# Varying a nanobody against arsenate reductase

The target was an arsenate reductase from Pseudomonadota, an enzyme that converts arsenate to arsenite. The nanobody's site on it combined an exposed helical face with neighbouring strands and loops.

Target sequence: MLTIYHNPRCSKSRETLALTEAFAAQHGLELNVVDYQKTPLNRQQLAELHQVLQSEGAVSVTAMVRDNEDEFSALQLSNANDAQLLDALASHPKLLQRPIVRFNQRAAIGRPPELVKAILVAP

Starting nanobody: QLQLQESGPGLVKPSETLSLTCTVSGGSVSNEDDAWSWIRQPPGKGLEWIGHIFASGLTIYNPSLENRVTISVDTSKNQFSLKLSSVTAADTAVYYCARYHYSEETYKRTLYRGQGTLVTVSS

Predicted complex (target, then binder):
């Protein structure tokens, strides 16, 4: 299963989508494009996504959070622990760092977009 | 109004490098919303995508060609170019430059294609 959590207003997200589409077309895969602000992940889905992001090395929950959103300051997240950050992401989808690509049990944050190439490996 | 004009030699000898330039007017190769693309159509066959380049410098190439293809941008001339090395008769085709415009509203990509230029690979 190949999924991208996408914001169409973000150039890095659009570039990562283009990379992911090329891989999907090459291998005859269906690509699931999720606008995560319109179809938010729930708390359990975010926790699972964090686990999958760690498939090849430690990734903190802070890497999944956009610290330049007004909501980050308003919720005082600079001092939050992982559980509080996941709760905030579930309640405030704009906080989610994007793009994120998941392919089966591997995931990467596409910042820069080229990083997703490491998980876009033929099955 | 966007205009794309292909230019370059119409005849290339086998083993040499095919080199084409696309001059863009009515738009900018620096626009983050666009992918700048080369496409070709061999005689009697369908369209074959060659690759994309983005304003960021990210390139995405058709895997069947990636060992031989380079796409680059010259922002000072508002141009992008194709180099395809080690050509054979199989590389004879009409070559098109194109812009894929990414819409924020619909996730759709709109293709704007030049008129094309025939390149023949022959002794």

Residues are numbered sequentially along each chain, without an antibody numbering scheme. On the target, the site included helical residues from S11 to Q26, plus P113 and E114. Strands contributed H6 and V33 to D35, and loops added P8, R9 and K38.

All structures and outcomes here came from computational prediction, and none was measured. Each mutant was built on and compared with the reference, meaning the best design up to that point.

## F54Y

Replacing F54 in CDR2 with tyrosine was predicted to diminish binding sharply. The phenylalanine had rested against target E15 and A18, and the mutant could not be placed reliably. Tyrosine adds only a hydroxyl, so this spot may lack room for an extra polar group.

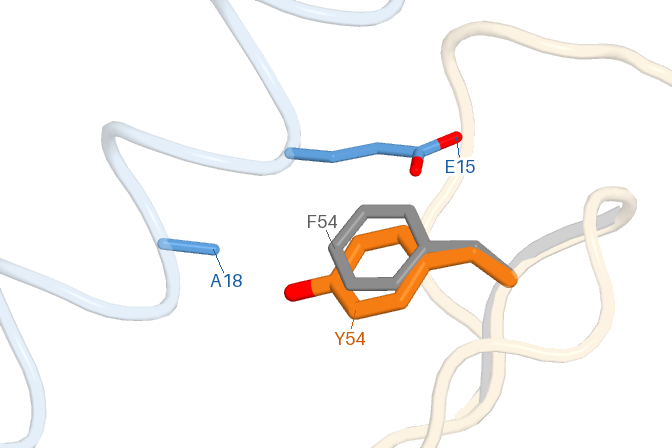
F54Y laid onto the earlier design's pose, with the old side chain in gray, the new one in orange and target E15 and A18 in blue. In every panel, a dashed line is a polar contact in that particular model; the discussion ignores those that don't recur across predictions.

## L58Y

The CDR2 mutant L58Y ranked lower than the reference. Leucine had touched target E15, L19 and E114, while tyrosine left the binding arrangement uncertain. Either its size or its hydroxyl could have been responsible.

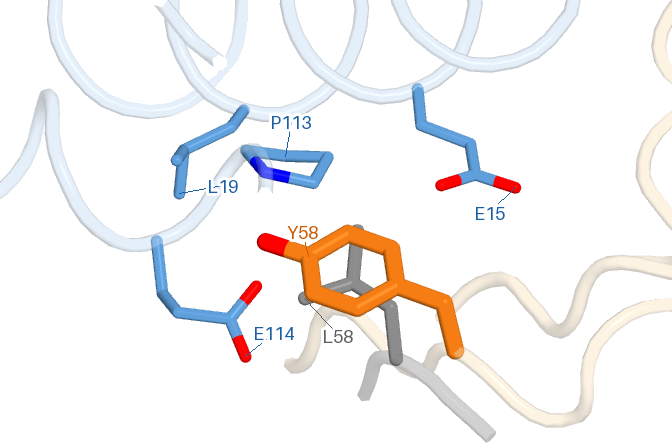
L58Y beside target E15, L19, P113 and E114.

## S56T

With S56T, also in CDR2, the nanobody was a far poorer predicted binder. Serine had hydrogen-bonded to target E15, and no dependable complex emerged for the mutant. Threonine keeps the hydroxyl, which suggests that its extra methyl group was hard to accommodate.

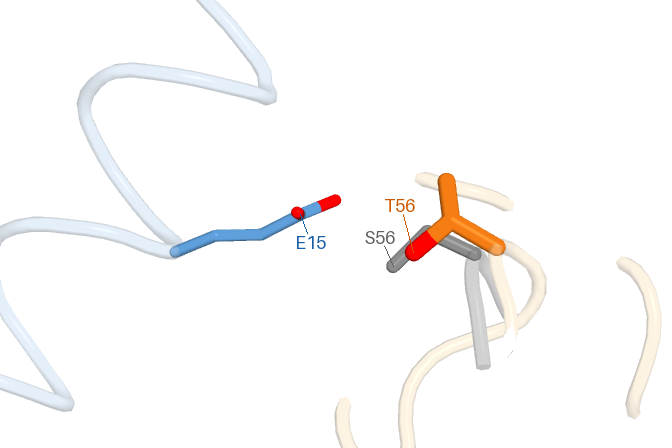
S56T next to target E15.

## Y107K

In CDR3, Y107K was expected to reduce affinity greatly. Tyrosine had lain across target H6, P8, V33 and D35, with a hydrogen bond to D35. Lysine could in principle pair with that aspartate, but the prediction settled on no clear arrangement. A flexible, charged side chain may suit this partly nonpolar patch badly.

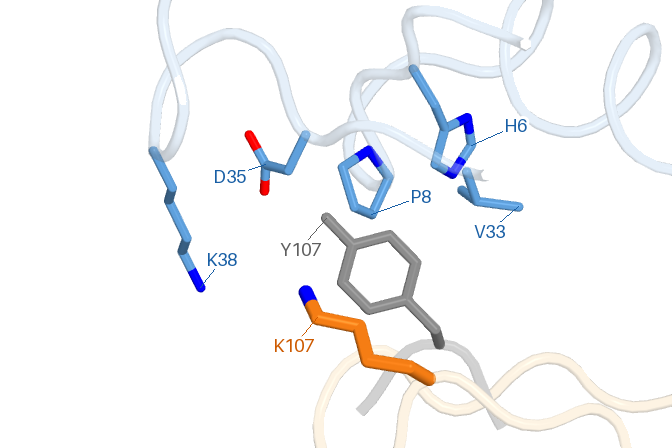
Y107K among target H6, P8, V33, D35 and K38.

## S56H and I60Y

Combining S56H and I60Y in CDR2 gave a mutant that ranked far lower. In the reference, S56 bonded to target E15 and I60 sat against target A18 and L19. Either larger side chain might have crowded the helix, but the complex was uncertain and their effects could not be separated.

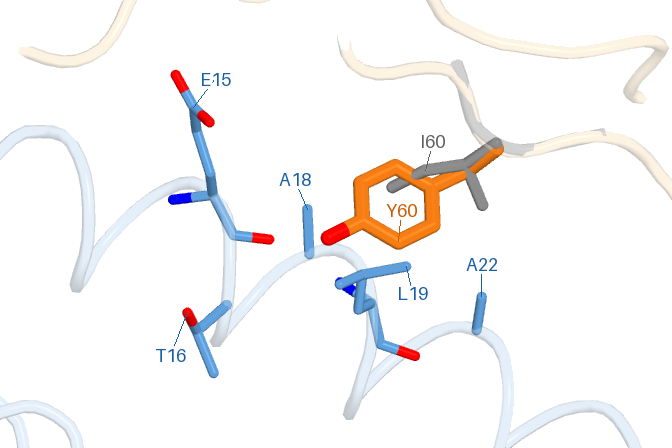
I60Y laid onto the earlier design's pose, near target E15, T16, A18, L19 and A22.

## L58K

L58K was predicted to diminish binding by a wide margin. Target E15 and E114 might seem inviting to a lysine, yet the mutant had no trustworthy placement. Leucine had probably been using the nonpolar stems of those glutamates, together with target L19, as a greasy surface.

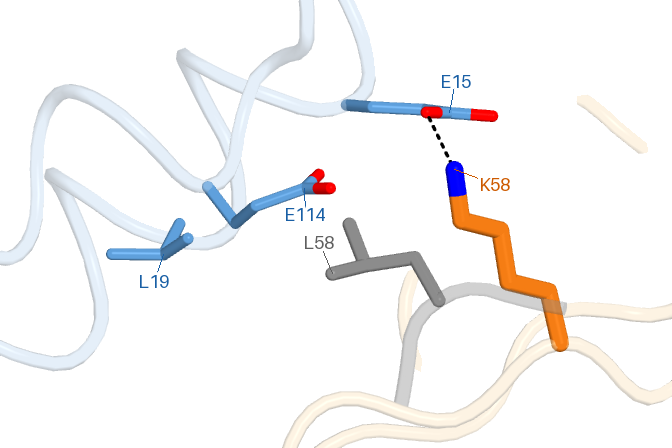
L58K with target E15, L19 and E114.

## E32N and F54Q

The pair E32N, in CDR1, and F54Q made a much poorer predicted binder. E32 had touched target S11 and formed a backbone hydrogen bond with target R14, while F54 had covered target E15 and A18. The new contacts were unresolved. Losing the ring is a plausible cause, although neither replacement was tried alone.

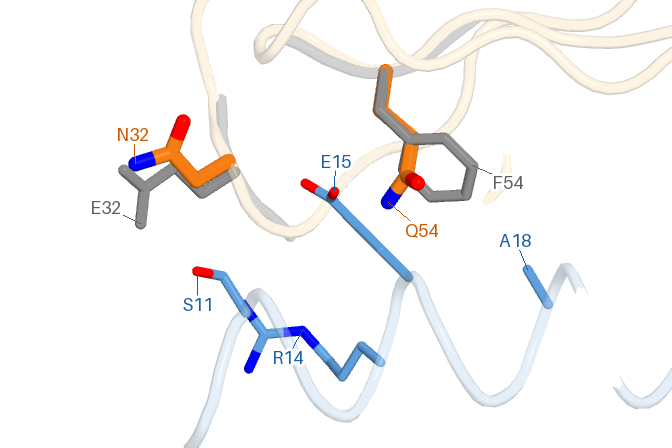
F54Q and E32N laid onto the earlier design's pose, by target S11, R14, E15 and A18.

## E32W

E32W ranked far below the reference. The glutamate's contacts with target S11 and R14 gave way to an ill-defined complex. Tryptophan may have been too bulky, and it also removed a negative charge near that arginine.

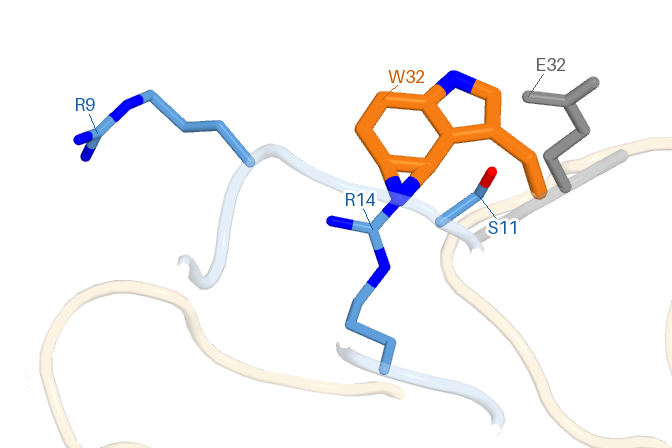
E32W near target R9, S11 and R14.

## L58F and Y107V

Together, L58F and Y107V were predicted to boost binding strongly, and this mutant became the reference. F58 kept leucine's contacts with target E15, L19 and E114 and also reached P113 and K117. V107 touched only target V33, giving up tyrosine's wider footprint and its hydrogen bond to target D35.

The broader nonpolar contact at position 58 is an attractive explanation, but the gain belongs to the pair. The ring's fit did suggest that the earlier difficulty with L58Y lay in its hydroxyl.

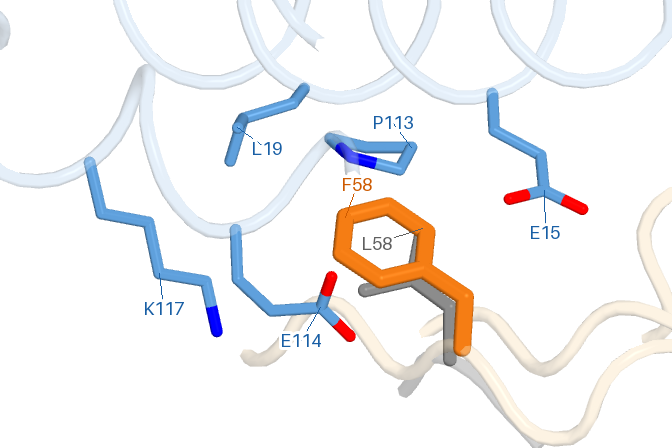
L58F against target E15, L19, P113, E114 and K117.

## F58H

On the new reference, F58H was expected to reduce affinity severely. Phenylalanine had spanned the target surface from E15 and L19 to P113, E114 and K117, whereas the histidine mutant could not be positioned with confidence. As with tyrosine and lysine, added polarity seemed unwelcome here.

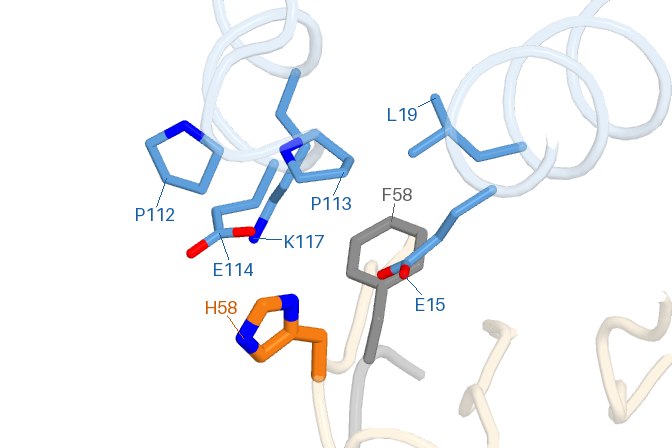
F58H beside target E15, L19, P112, P113, E114 and K117.

## I60V

I60V left predicted binding essentially unchanged, so the reference stayed. Valine still met target A18 and L19, suggesting that a slightly smaller branched side chain sufficed. Elsewhere, binder E32 lost touch with target S11 and binder F58 with target K117, at no evident cost.

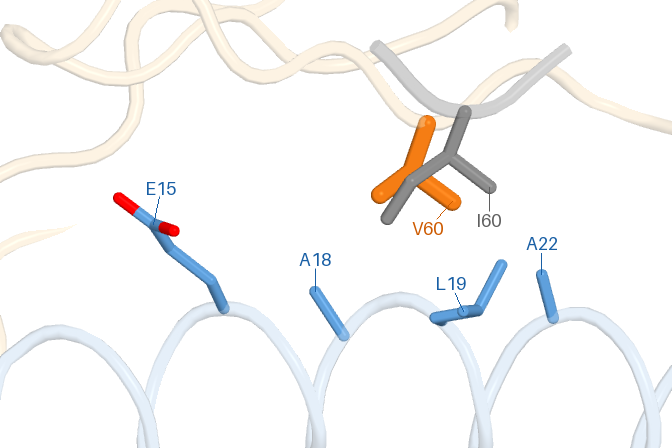
I60V facing target E15, A18, L19 and A22.

## E32D and I60V

Pairing E32D with I60V left the ranking about level, and neither was kept. Aspartate preserved the contact with target S11 and the backbone hydrogen bond to target R14, while valine again met target A18 and L19. Binder F54 gained a contact with target R14, and binder F58 lost target K117. Both conservative replacements apparently did the original residues' jobs.

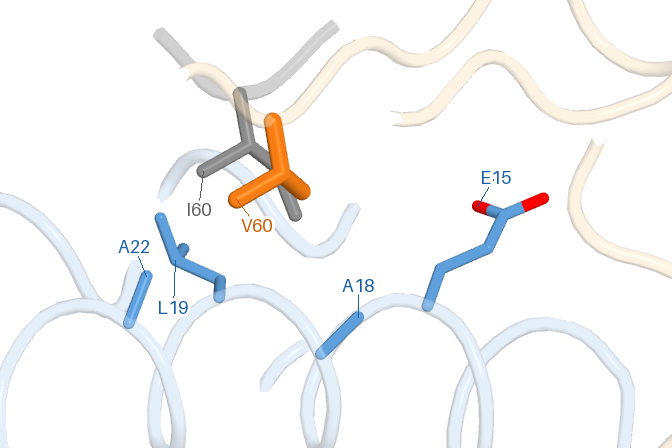
I60V in the double mutant, with target E15, A18, L19 and A22.

## S103M

The CDR3 replacement S103M yielded a poorer predicted binder. Serine had only grazed target P8 and R14, and methionine just brushed P8. Binder E32, F58 and E104 lost their contacts with target S11, K117 and R9, respectively. The first two losses had been harmless with I60V, so the contacts offered no firm explanation.

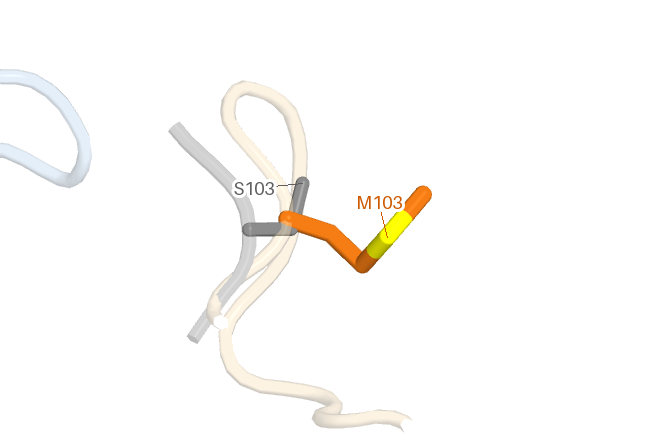
S103M, with no target residue close enough to be drawn.

## F54Y and F58G

The mutant carrying F54Y and F58G ranked far lower and yielded no reliable complex. In the reference, F54 rested on target E15 and A18, and F58 covered target E15, L19, P113, E114 and K117. Glycine leaves no side chain to fill that patch, and F54Y had already fared badly alone, so both replacements may have contributed.

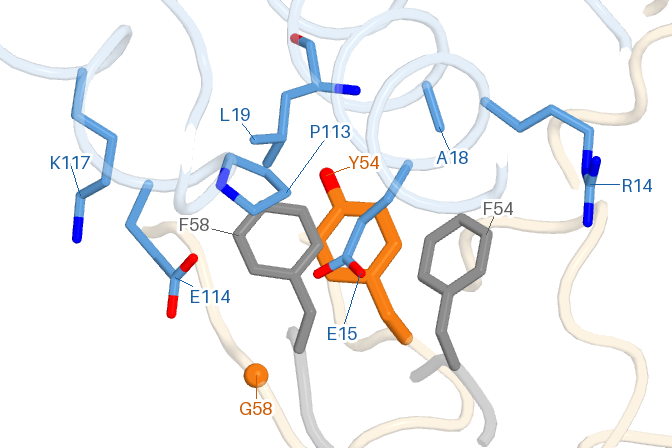
F58G and F54Y near target R14, E15, A18, L19, P113, E114 and K117.

## E104R

E104R, in CDR3, was expected to enhance affinity and was carried into the reference. Glutamate had leaned against target R9, whereas the new arginine lay near target R14. Two positive charges would ordinarily repel, so these contacts did not account for the gain.

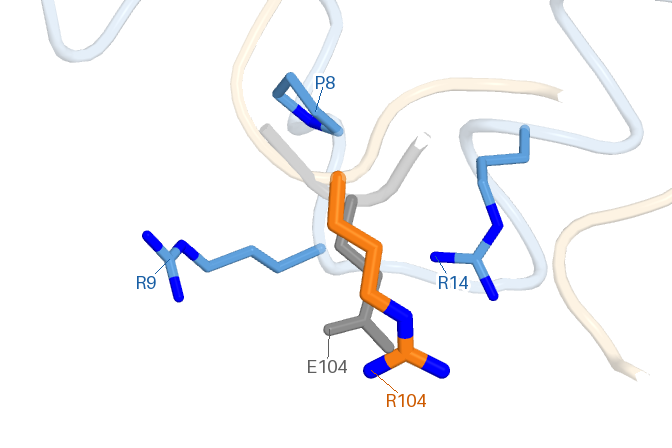
E104R near target P8, R9 and R14.

## D33Y

The CDR1 mutant D33Y ranked higher and became the reference. Aspartate's salt bridge with target R14 was exchanged for a tyrosine lying against that residue. Binder F54 also gained contact with target R14, and binder R104 was no longer close to its charge. Aromatic rings often sit well against arginine, and this packing, perhaps with less repulsion, may have outweighed the lost salt bridge.

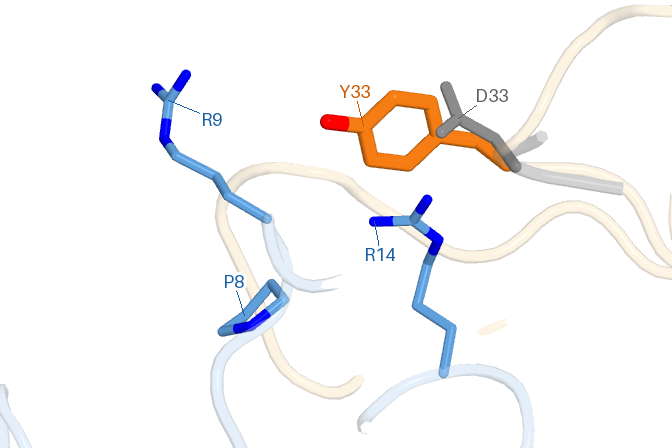
D33Y with target P8, R9 and R14.

## T106S

T106S, in CDR3, made no appreciable difference to predicted binding and was not retained. Both side chains only skimmed target P8 and K38, so threonine's methyl group probably contributed little.

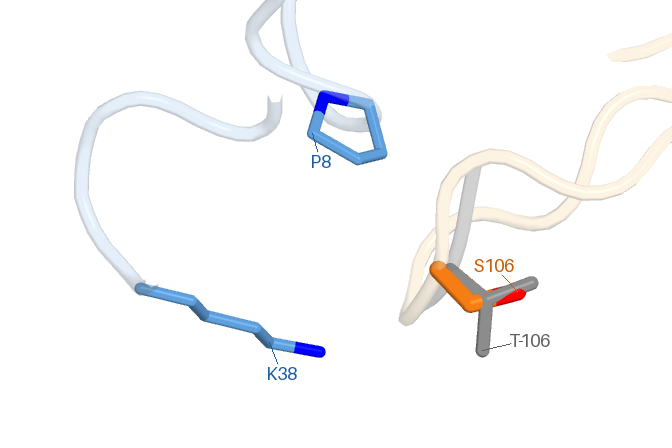
T106S beside target P8 and K38.

## The design with D33Y, L58F, E104R and Y107V

The best design in the series carried these four replacements and was a far better predicted binder than the start, with a confidently modelled interface.

Final nanobody: QLQLQESGPGLVKPSETLSLTCTVSGGSVSNEYDAWSWIRQPPGKGLEWIGHIFASGFTIYNPSLENRVTISVDTSKNQFSLKLSSVTAADTAVYYCARYHYSRETVKRTLYRGQGTLVTVSS

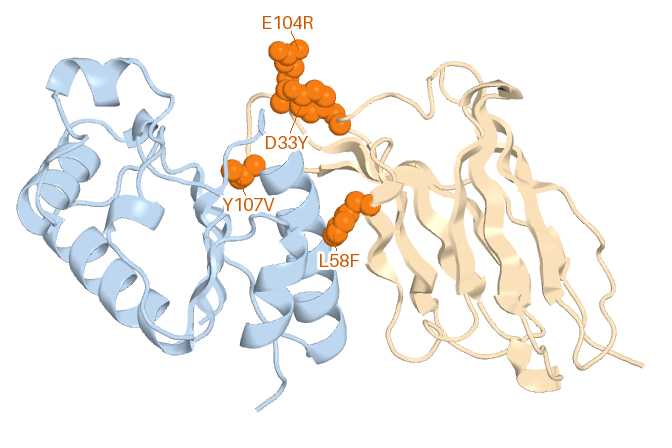
The whole final complex, with the target in pale blue, the binder in pale orange and side chains that differ from the start as orange spheres.

## What this target wants from a binder

The predictions favor a closely fitted, largely nonpolar CDR2. In the final model, F54 covered target R14, E15 and A18, F58 met target E15, P113 and E114, and the small S56 hydrogen-bonded to target E15. Either isoleucine or valine served at position 60, against target A18 and L19.

Around target R14, they favor tyrosine over aspartate at binder position 33 and accept either acidic residue at 32, where the final glutamate formed a salt bridge. In CDR3, arginine was preferred to glutamate at 104 despite ending up near target R9. V107 lay against target V33 and D35, though it was only introduced alongside F58.

Other contacts came from positions that were never varied. Binder Y102 lay along the helix and hydrogen-bonded to target E21, while binder E105 and R109 formed salt bridges with target R9 and E21, respectively. Framework residues W49 and P63 touched target A22 and Q26.

The predictions argue against polar groups at binder positions 54 and 58, enlarging S56, tryptophan at 32, methionine at 103 and lysine at 107. At both 58 and 107, a nearby acidic residue on the target was not enough to make lysine a good choice.